# Tuning a nanobody against BetI

The target is the HTH-type transcriptional regulator BetI from Roseibium.

Target sequence: MPKIGMEAERRRSLISATVDAIHECGYCDITMAQIARRAGVSGGLVHHYFGSKDQLLAATMRHLLKDLGDGIRERLSAAETPRERISAIIKGNFGGGQFQPAVIAAWLAFYVQSRTTQSNARLLQIYSARLTSNLTYNLRHFLKQNDASRVAEGIASMIDGVWIRQALRGKKVNRDDAVAMVEDYVDAQISHLTSTPPSALEQDKRSK

Starting nanobody, numbered sequentially along the chain: EVQLVESGGGLVQAGGSLRLSCVASGIGAGLKLMAWYRQPPGNERDWVATIFRRTGNYADSVKGRFTVSRDNAKNTLYLQMNSLEPEDTATYYCWDIRRYIWGQGTLVTVSS

All structures and binding effects here are predictions, made by scoring computer-generated interfaces, and none was measured.

1. The first candidate, I51N in the binder's CDR2, ranked worse than the starting design, which remained the template. Isoleucine and asparagine both only grazed target S191. Elsewhere, binder N57 gained a hydrogen bond to the backbone of target H192, but binder I97 lost contact with target I190 and binder R98 stopped resting against target D187. The cost was probably indirect, perhaps because the isoleucine helped support the nanobody's own structure.

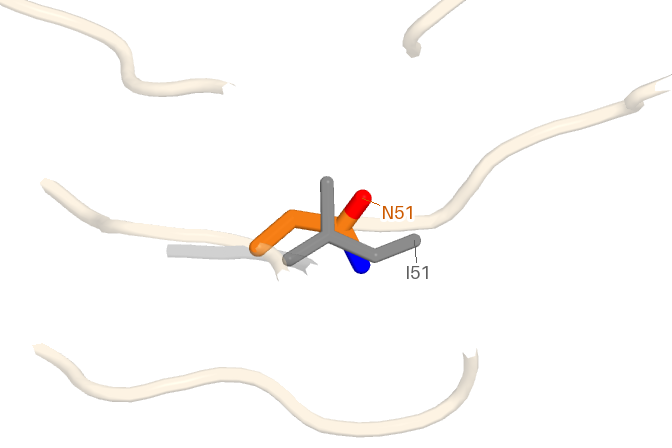
Close-up of I51N, with the old side chain gray and the new one orange; target residues are blue in these views, but none is near enough to appear here. The close-ups each come from a single predicted structure, whose polar contacts are dashed; the text follows the consensus of the predictions, so the two can differ.

2. N57L, also in CDR2, scored below the template. The asparagine had made a hydrogen bond to target S191, and with leucine the complex could not be modelled reliably. Leucine is similar in size but has no polar group on its side chain, so the missing bond is a plausible cause.

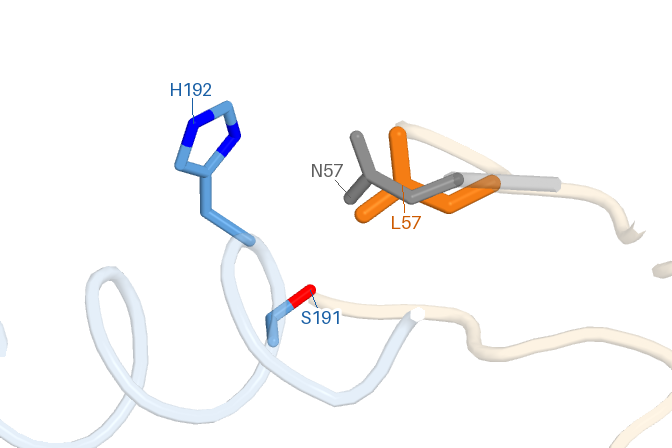
The N57L swap beside target S191 and H192.

3. W95H, at the base of CDR3, was disfavored by the calculation. The tryptophan had leaned against target F142, whereas histidine made no consistent contact with the target. Binder R98 also lost its packing against target D187. The smaller, more polar ring was probably a poor substitute next to a phenylalanine.

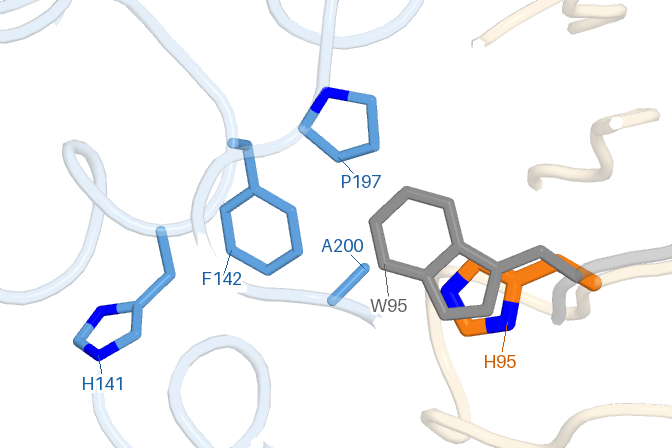
W95H with target H141, F142, P197 and A200.

4. R99S in CDR3 ranked better and became the new template. Neither side chain did more than brush target T81, and the differences appeared next door. Binder I97 gained contact with target R83, while binder R98 formed hydrogen bonds to target S87 and, through its backbone, to T81. In exchange, R98 gave up its packing and salt bridge with target D187. Removing a long, charged side chain may have let the loop settle differently.

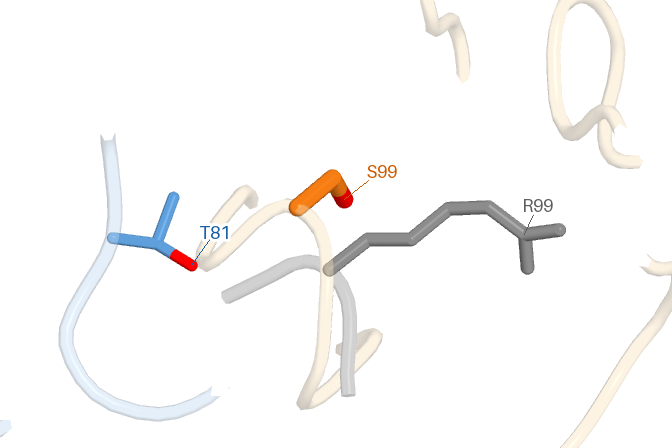
The R99S swap near target T81.

5. Y100R in CDR3 was far inferior by the score. The tyrosine had sat against target T81, P82, H141, F142 and L201, and the arginine version yielded no trustworthy binding arrangement. This largely nonpolar patch seems better suited to a flat ring than to a flexible chain ending in a positive charge.

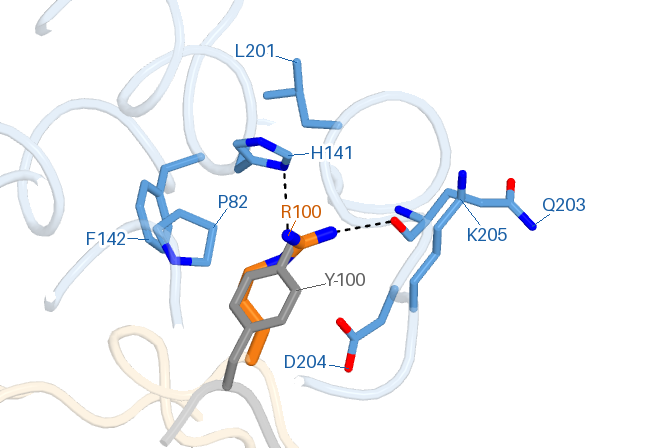
Y100R among target residues including P82, H141, F142 and L201.

6. W95Y, back at the base of CDR3, scored far below the template. Where tryptophan had contacted target F142, tyrosine left the placement of the nanobody uncertain. Together with the histidine result, this suggests that an aromatic ring alone was not enough, and that the size or shape of tryptophan's double ring mattered.

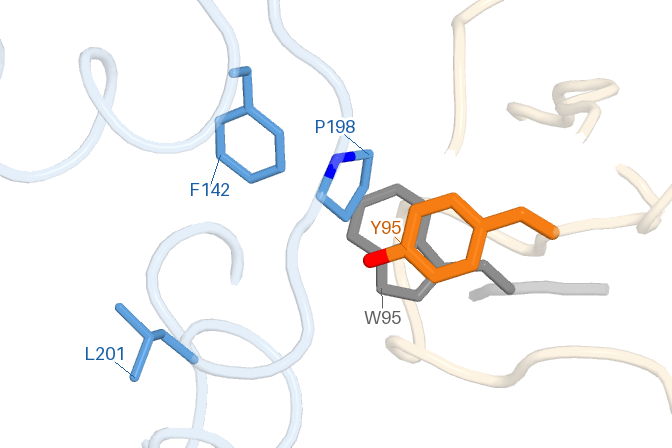
W95Y alongside target F142, P198 and L201.

7. F52Y in CDR2 was favored by the calculation, and the template now carried F52Y/R99S. Tyrosine kept phenylalanine's contacts with target D184, D187 and A188, all on one helix, and added a hydrogen bond to D184. A hydroxyl suits a ring lying among aspartates because it offers a donor without sacrificing packing. The binder's framework may have contributed too: Y37 gained a hydrogen bond to the backbone of target T196, and W102 met target P198.

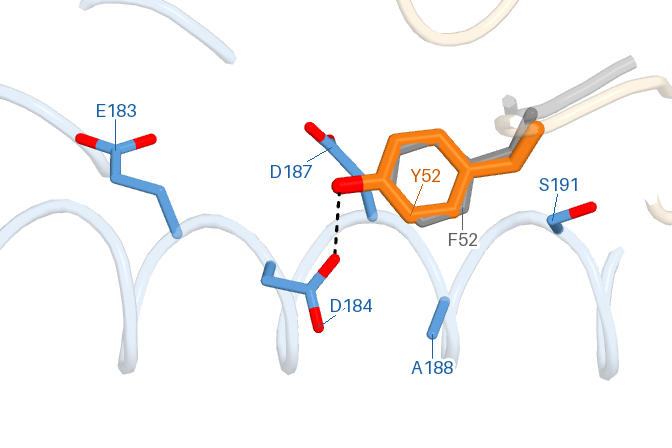
F52Y with target E183, D184, D187, A188 and S191.

8. N57T in CDR2 ranked far worse. In the template, the asparagine was hydrogen-bonded to both the side chain and the backbone of target S191, a residue that threonine hardly reached. Threonine is polar, but shorter and branched near the backbone. Since leucine had also lost ground, the position appears to need both the reach and the polarity of asparagine's amide.

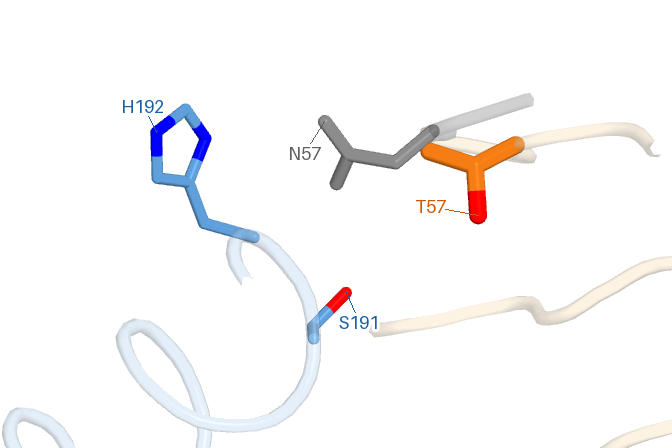
The N57T swap next to target S191 and H192.

9. With Y52M in CDR2, the candidate fell far below the template. Methionine still lay against target D184, D187 and A188 but made no hydrogen bond to D184, and binder Y37 lost its bond to the backbone of target T196. Touching the same residues was not sufficient. A flexible chain probably replaced neither the hydroxyl nor the broad, rigid face of the ring.

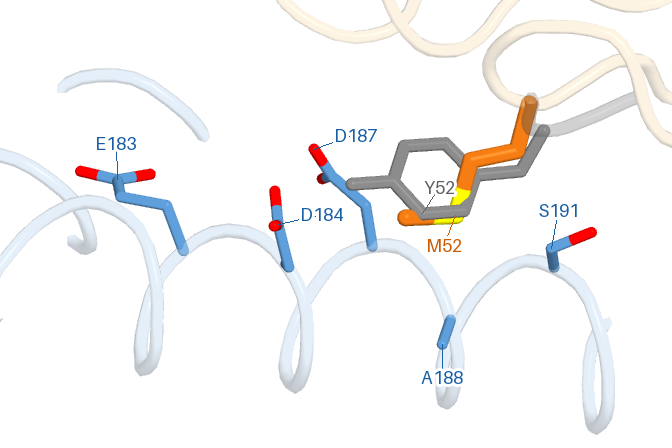
Y52M with target E183, D184, D187, A188 and S191.

10. The calculation strongly disfavored Y100G in CDR3. The tyrosine had contacted target T81, P82, H141, F142 and P198 and formed a hydrogen bond to the backbone of S199. Glycine, with no side chain, kept only a faint contact with T81. Binder R98 recovered its salt bridge to target D187 but lost its bond to S87, and binder Y37 lost its bond to target T196. The recovered salt bridge apparently could not make up for emptying the tyrosine's site.

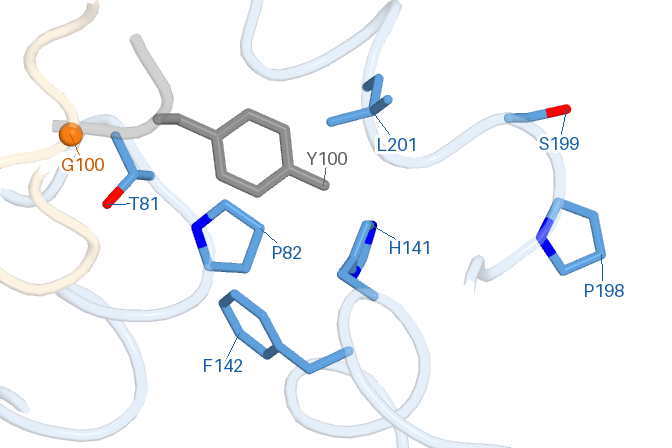
Y100G among target residues including T81, P82, H141, F142, P198 and S199.

11. Y52R in CDR2 proved far inferior to the template by the score. A positive charge might seem a natural match for target D184 and D187, but no dependable model of the complex emerged. Tyrosine's packing against those residues and A188, along with its hydrogen bond to D184, probably mattered more than opposite charge.

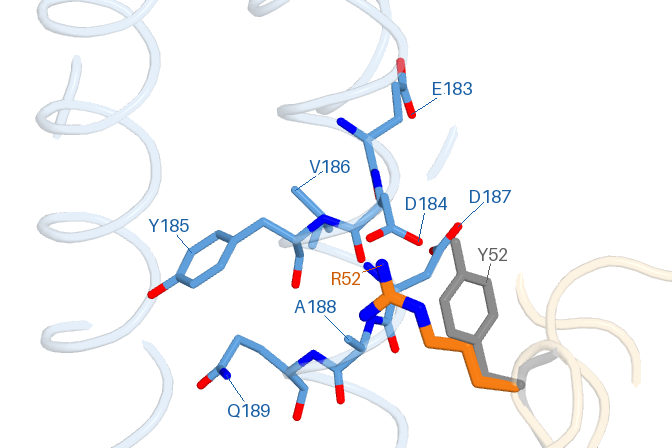
Y52R laid onto the earlier design's pose, with target residues including D184, D187 and A188.

12. I97F in CDR3 scored above the template and was carried forward, giving F52Y/I97F/R99S. Isoleucine had touched target R83, F142 and I190. Phenylalanine kept F142 and I190, left R83 and extended to T194. Meanwhile, binder W47 lost contact with target T194, and binder W95 with target F142. The larger ring seems to have taken over those contacts, filling a hydrophobic site more fully than isoleucine did.

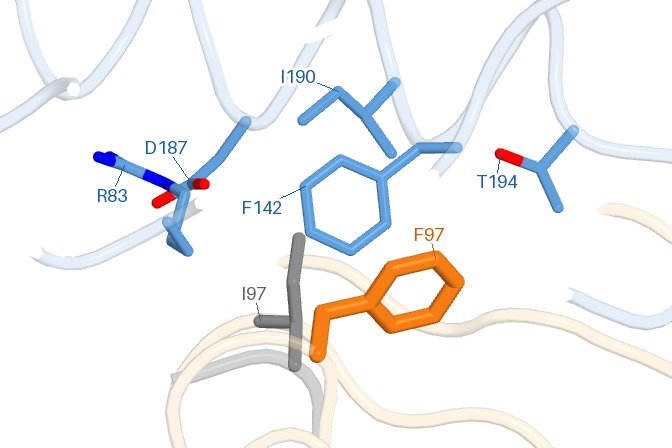
I97F with target R83, F142, D187, I190 and T194.

13. The swap F97H in CDR3 ranked far worse. Phenylalanine had nestled against target F142, I190 and T194, while the histidine version could not be placed on the target with confidence. Histidine keeps a ring, but its nitrogens need polar partners, which the side chains of F142 and I190 are poorly equipped to supply. That mismatch is a likely explanation.

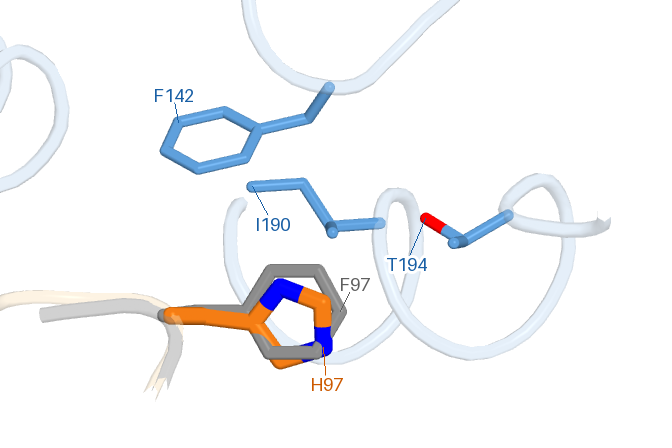
F97H laid onto the earlier design's pose, with target F142, I190 and T194.

14. Y52K in CDR2 was heavily disfavored. It removed the ring that lay on target D184, D187 and A188 and the hydroxyl that bonded to D184, and the resulting complex was too uncertain to interpret. Lysine thus fared like arginine. Across the residues tried here, the pattern points to a need for an aromatic ring, with the hydroxyl as a bonus.

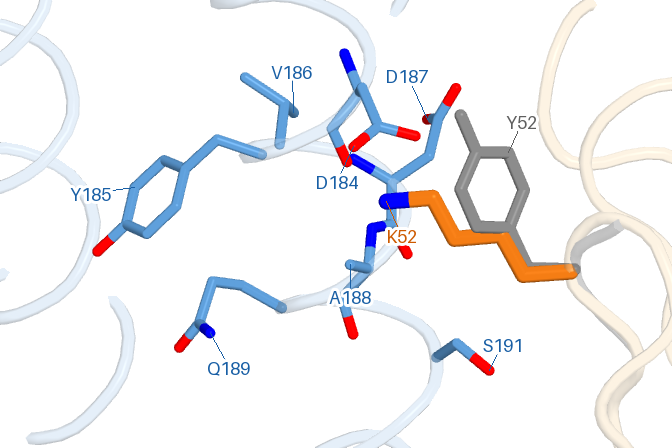
Y52K laid onto the earlier design's pose, with target residues including D184, D187, A188 and S191.

15. G30N in CDR1 scored about level with the template and was not kept. Neither glycine nor asparagine had a lasting contact with the target, which fits the neutral result. Binder W47 regained its contact with target T194, with no clear benefit.

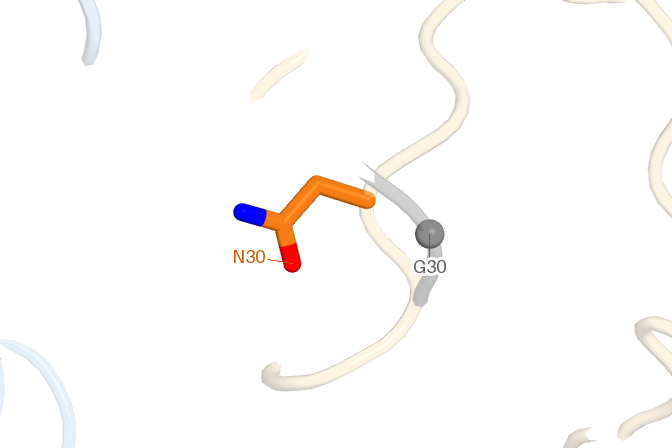
The G30N swap, with no target residue near enough to be drawn.

16. For F97T in CDR3, the score was far below the template's. Threonine touched target R83 and F142 but missed I190 and T194, both of which phenylalanine had reached. Isoleucine, which did reach I190, had sufficed in earlier templates. Bulk and nonpolar character both seem to count here, and threonine is short of each.

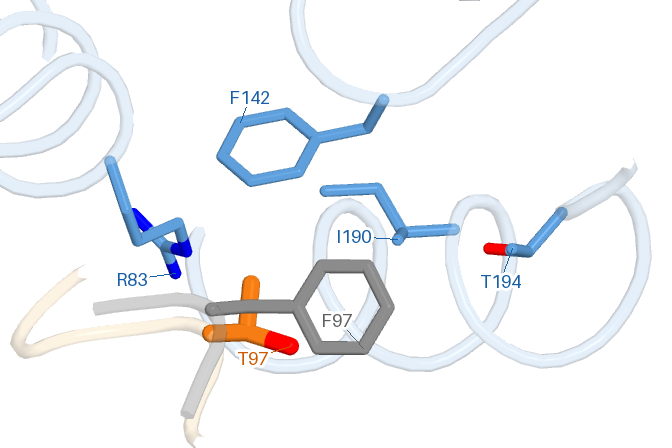
F97T with target R83, F142, I190 and T194.

17. R98D in CDR3 ranked far worse than the template. The arginine had sat close to the like charges of target R83 and K91, so reversing its charge might have looked helpful. However, it also lay along R83, hydrogen-bonded to target S87 and made a backbone hydrogen bond to target T81. With aspartate, the model gave no convincing complex. The short side chain probably could not reproduce those contacts, and the nearby acidic target residues E183 and D187 may have repelled it.

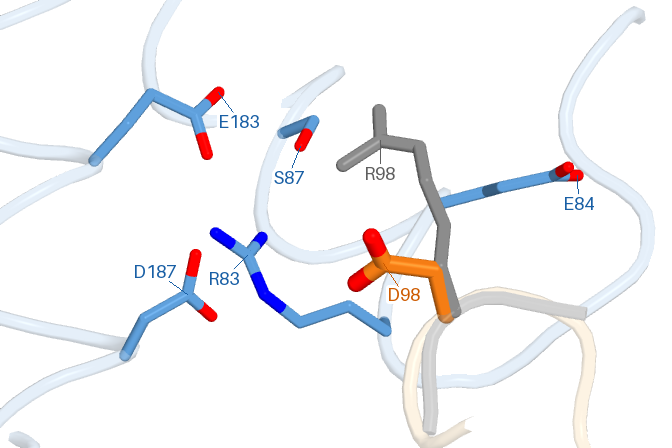
R98D laid onto the earlier design's pose, with target R83, E84, S87, E183 and D187.

18. Y100K in CDR3 came out far inferior by the score. The tyrosine had covered target T81, P82, H141 and F142, and with lysine the binding position was left unresolved. Because glycine had also done badly, positive charge cannot be the whole explanation. The common factor was the loss of the tyrosine, whose ring probably anchors this part of the loop.

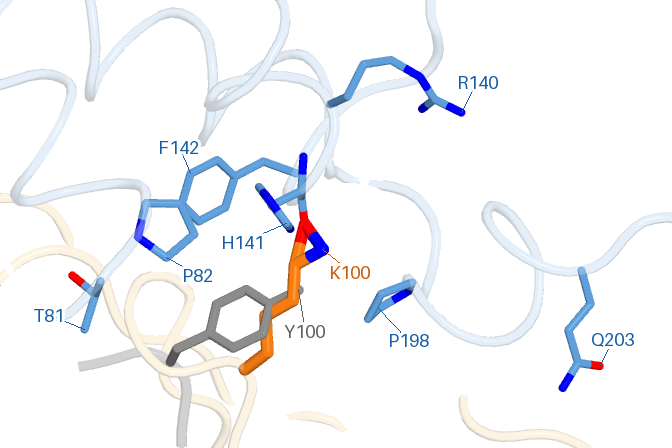
Y100K among target residues including T81, P82, H141, F142 and P198.

The best design overall was F52Y/I97F/R99S. It ranked far better than the starting nanobody, and its interface was predicted with confidence.

Final sequence: EVQLVESGGGLVQAGGSLRLSCVASGIGAGLKLMAWYRQPPGNERDWVATIYRRTGNYADSVKGRFTVSRDNAKNTLYLQMNSLEPEDTATYYCWDFRSYIWGQGTLVTVSS

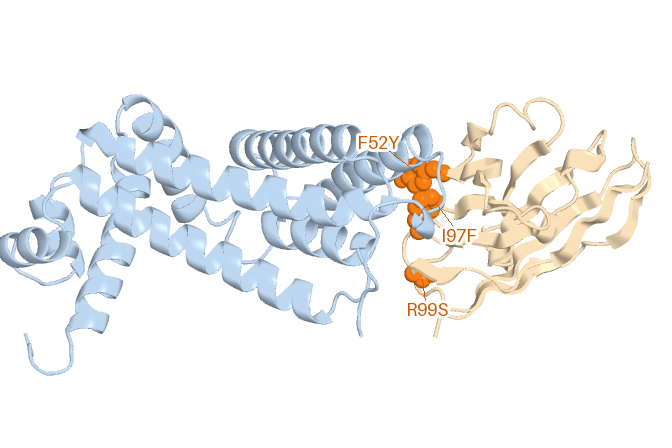
The whole final complex, with the target pale blue, the binder pale orange and the side chains that differ from the start shown as orange spheres.

For this target, the predictions favor aromatic side chains at the main packing sites. Binder position 97 did best with phenylalanine against target F142, I190 and T194, and position 100 with tyrosine against target T81, P82, H141 and F142. At position 95, tryptophan was preferred to smaller rings, although in the final model it rested on target P198 rather than F142.

Along the target helix that bears D184 and S191, the predictions favor well-placed hydrogen bonds: binder Y52 bonding to D184 while its ring covers D187 and A188, and binder N57 reaching S191. In CDR3, they favor keeping R98 for its contacts with target T81, R83 and S87, with a small serine beside it at 99. Binder R53 formed a salt bridge with target D184, L33 and T50 lay against the same helix, and Y37 and W102 met target P198, but none of these binder residues was varied.

The calculations argue against positive charges at binder positions 52 and 100, smaller polar residues at 97 and aspartate at 98, and against trading N57 for leucine or threonine or I51 for asparagine. On this surface, a side chain that fitted its site was predicted to serve better than one that merely opposed a neighboring charge.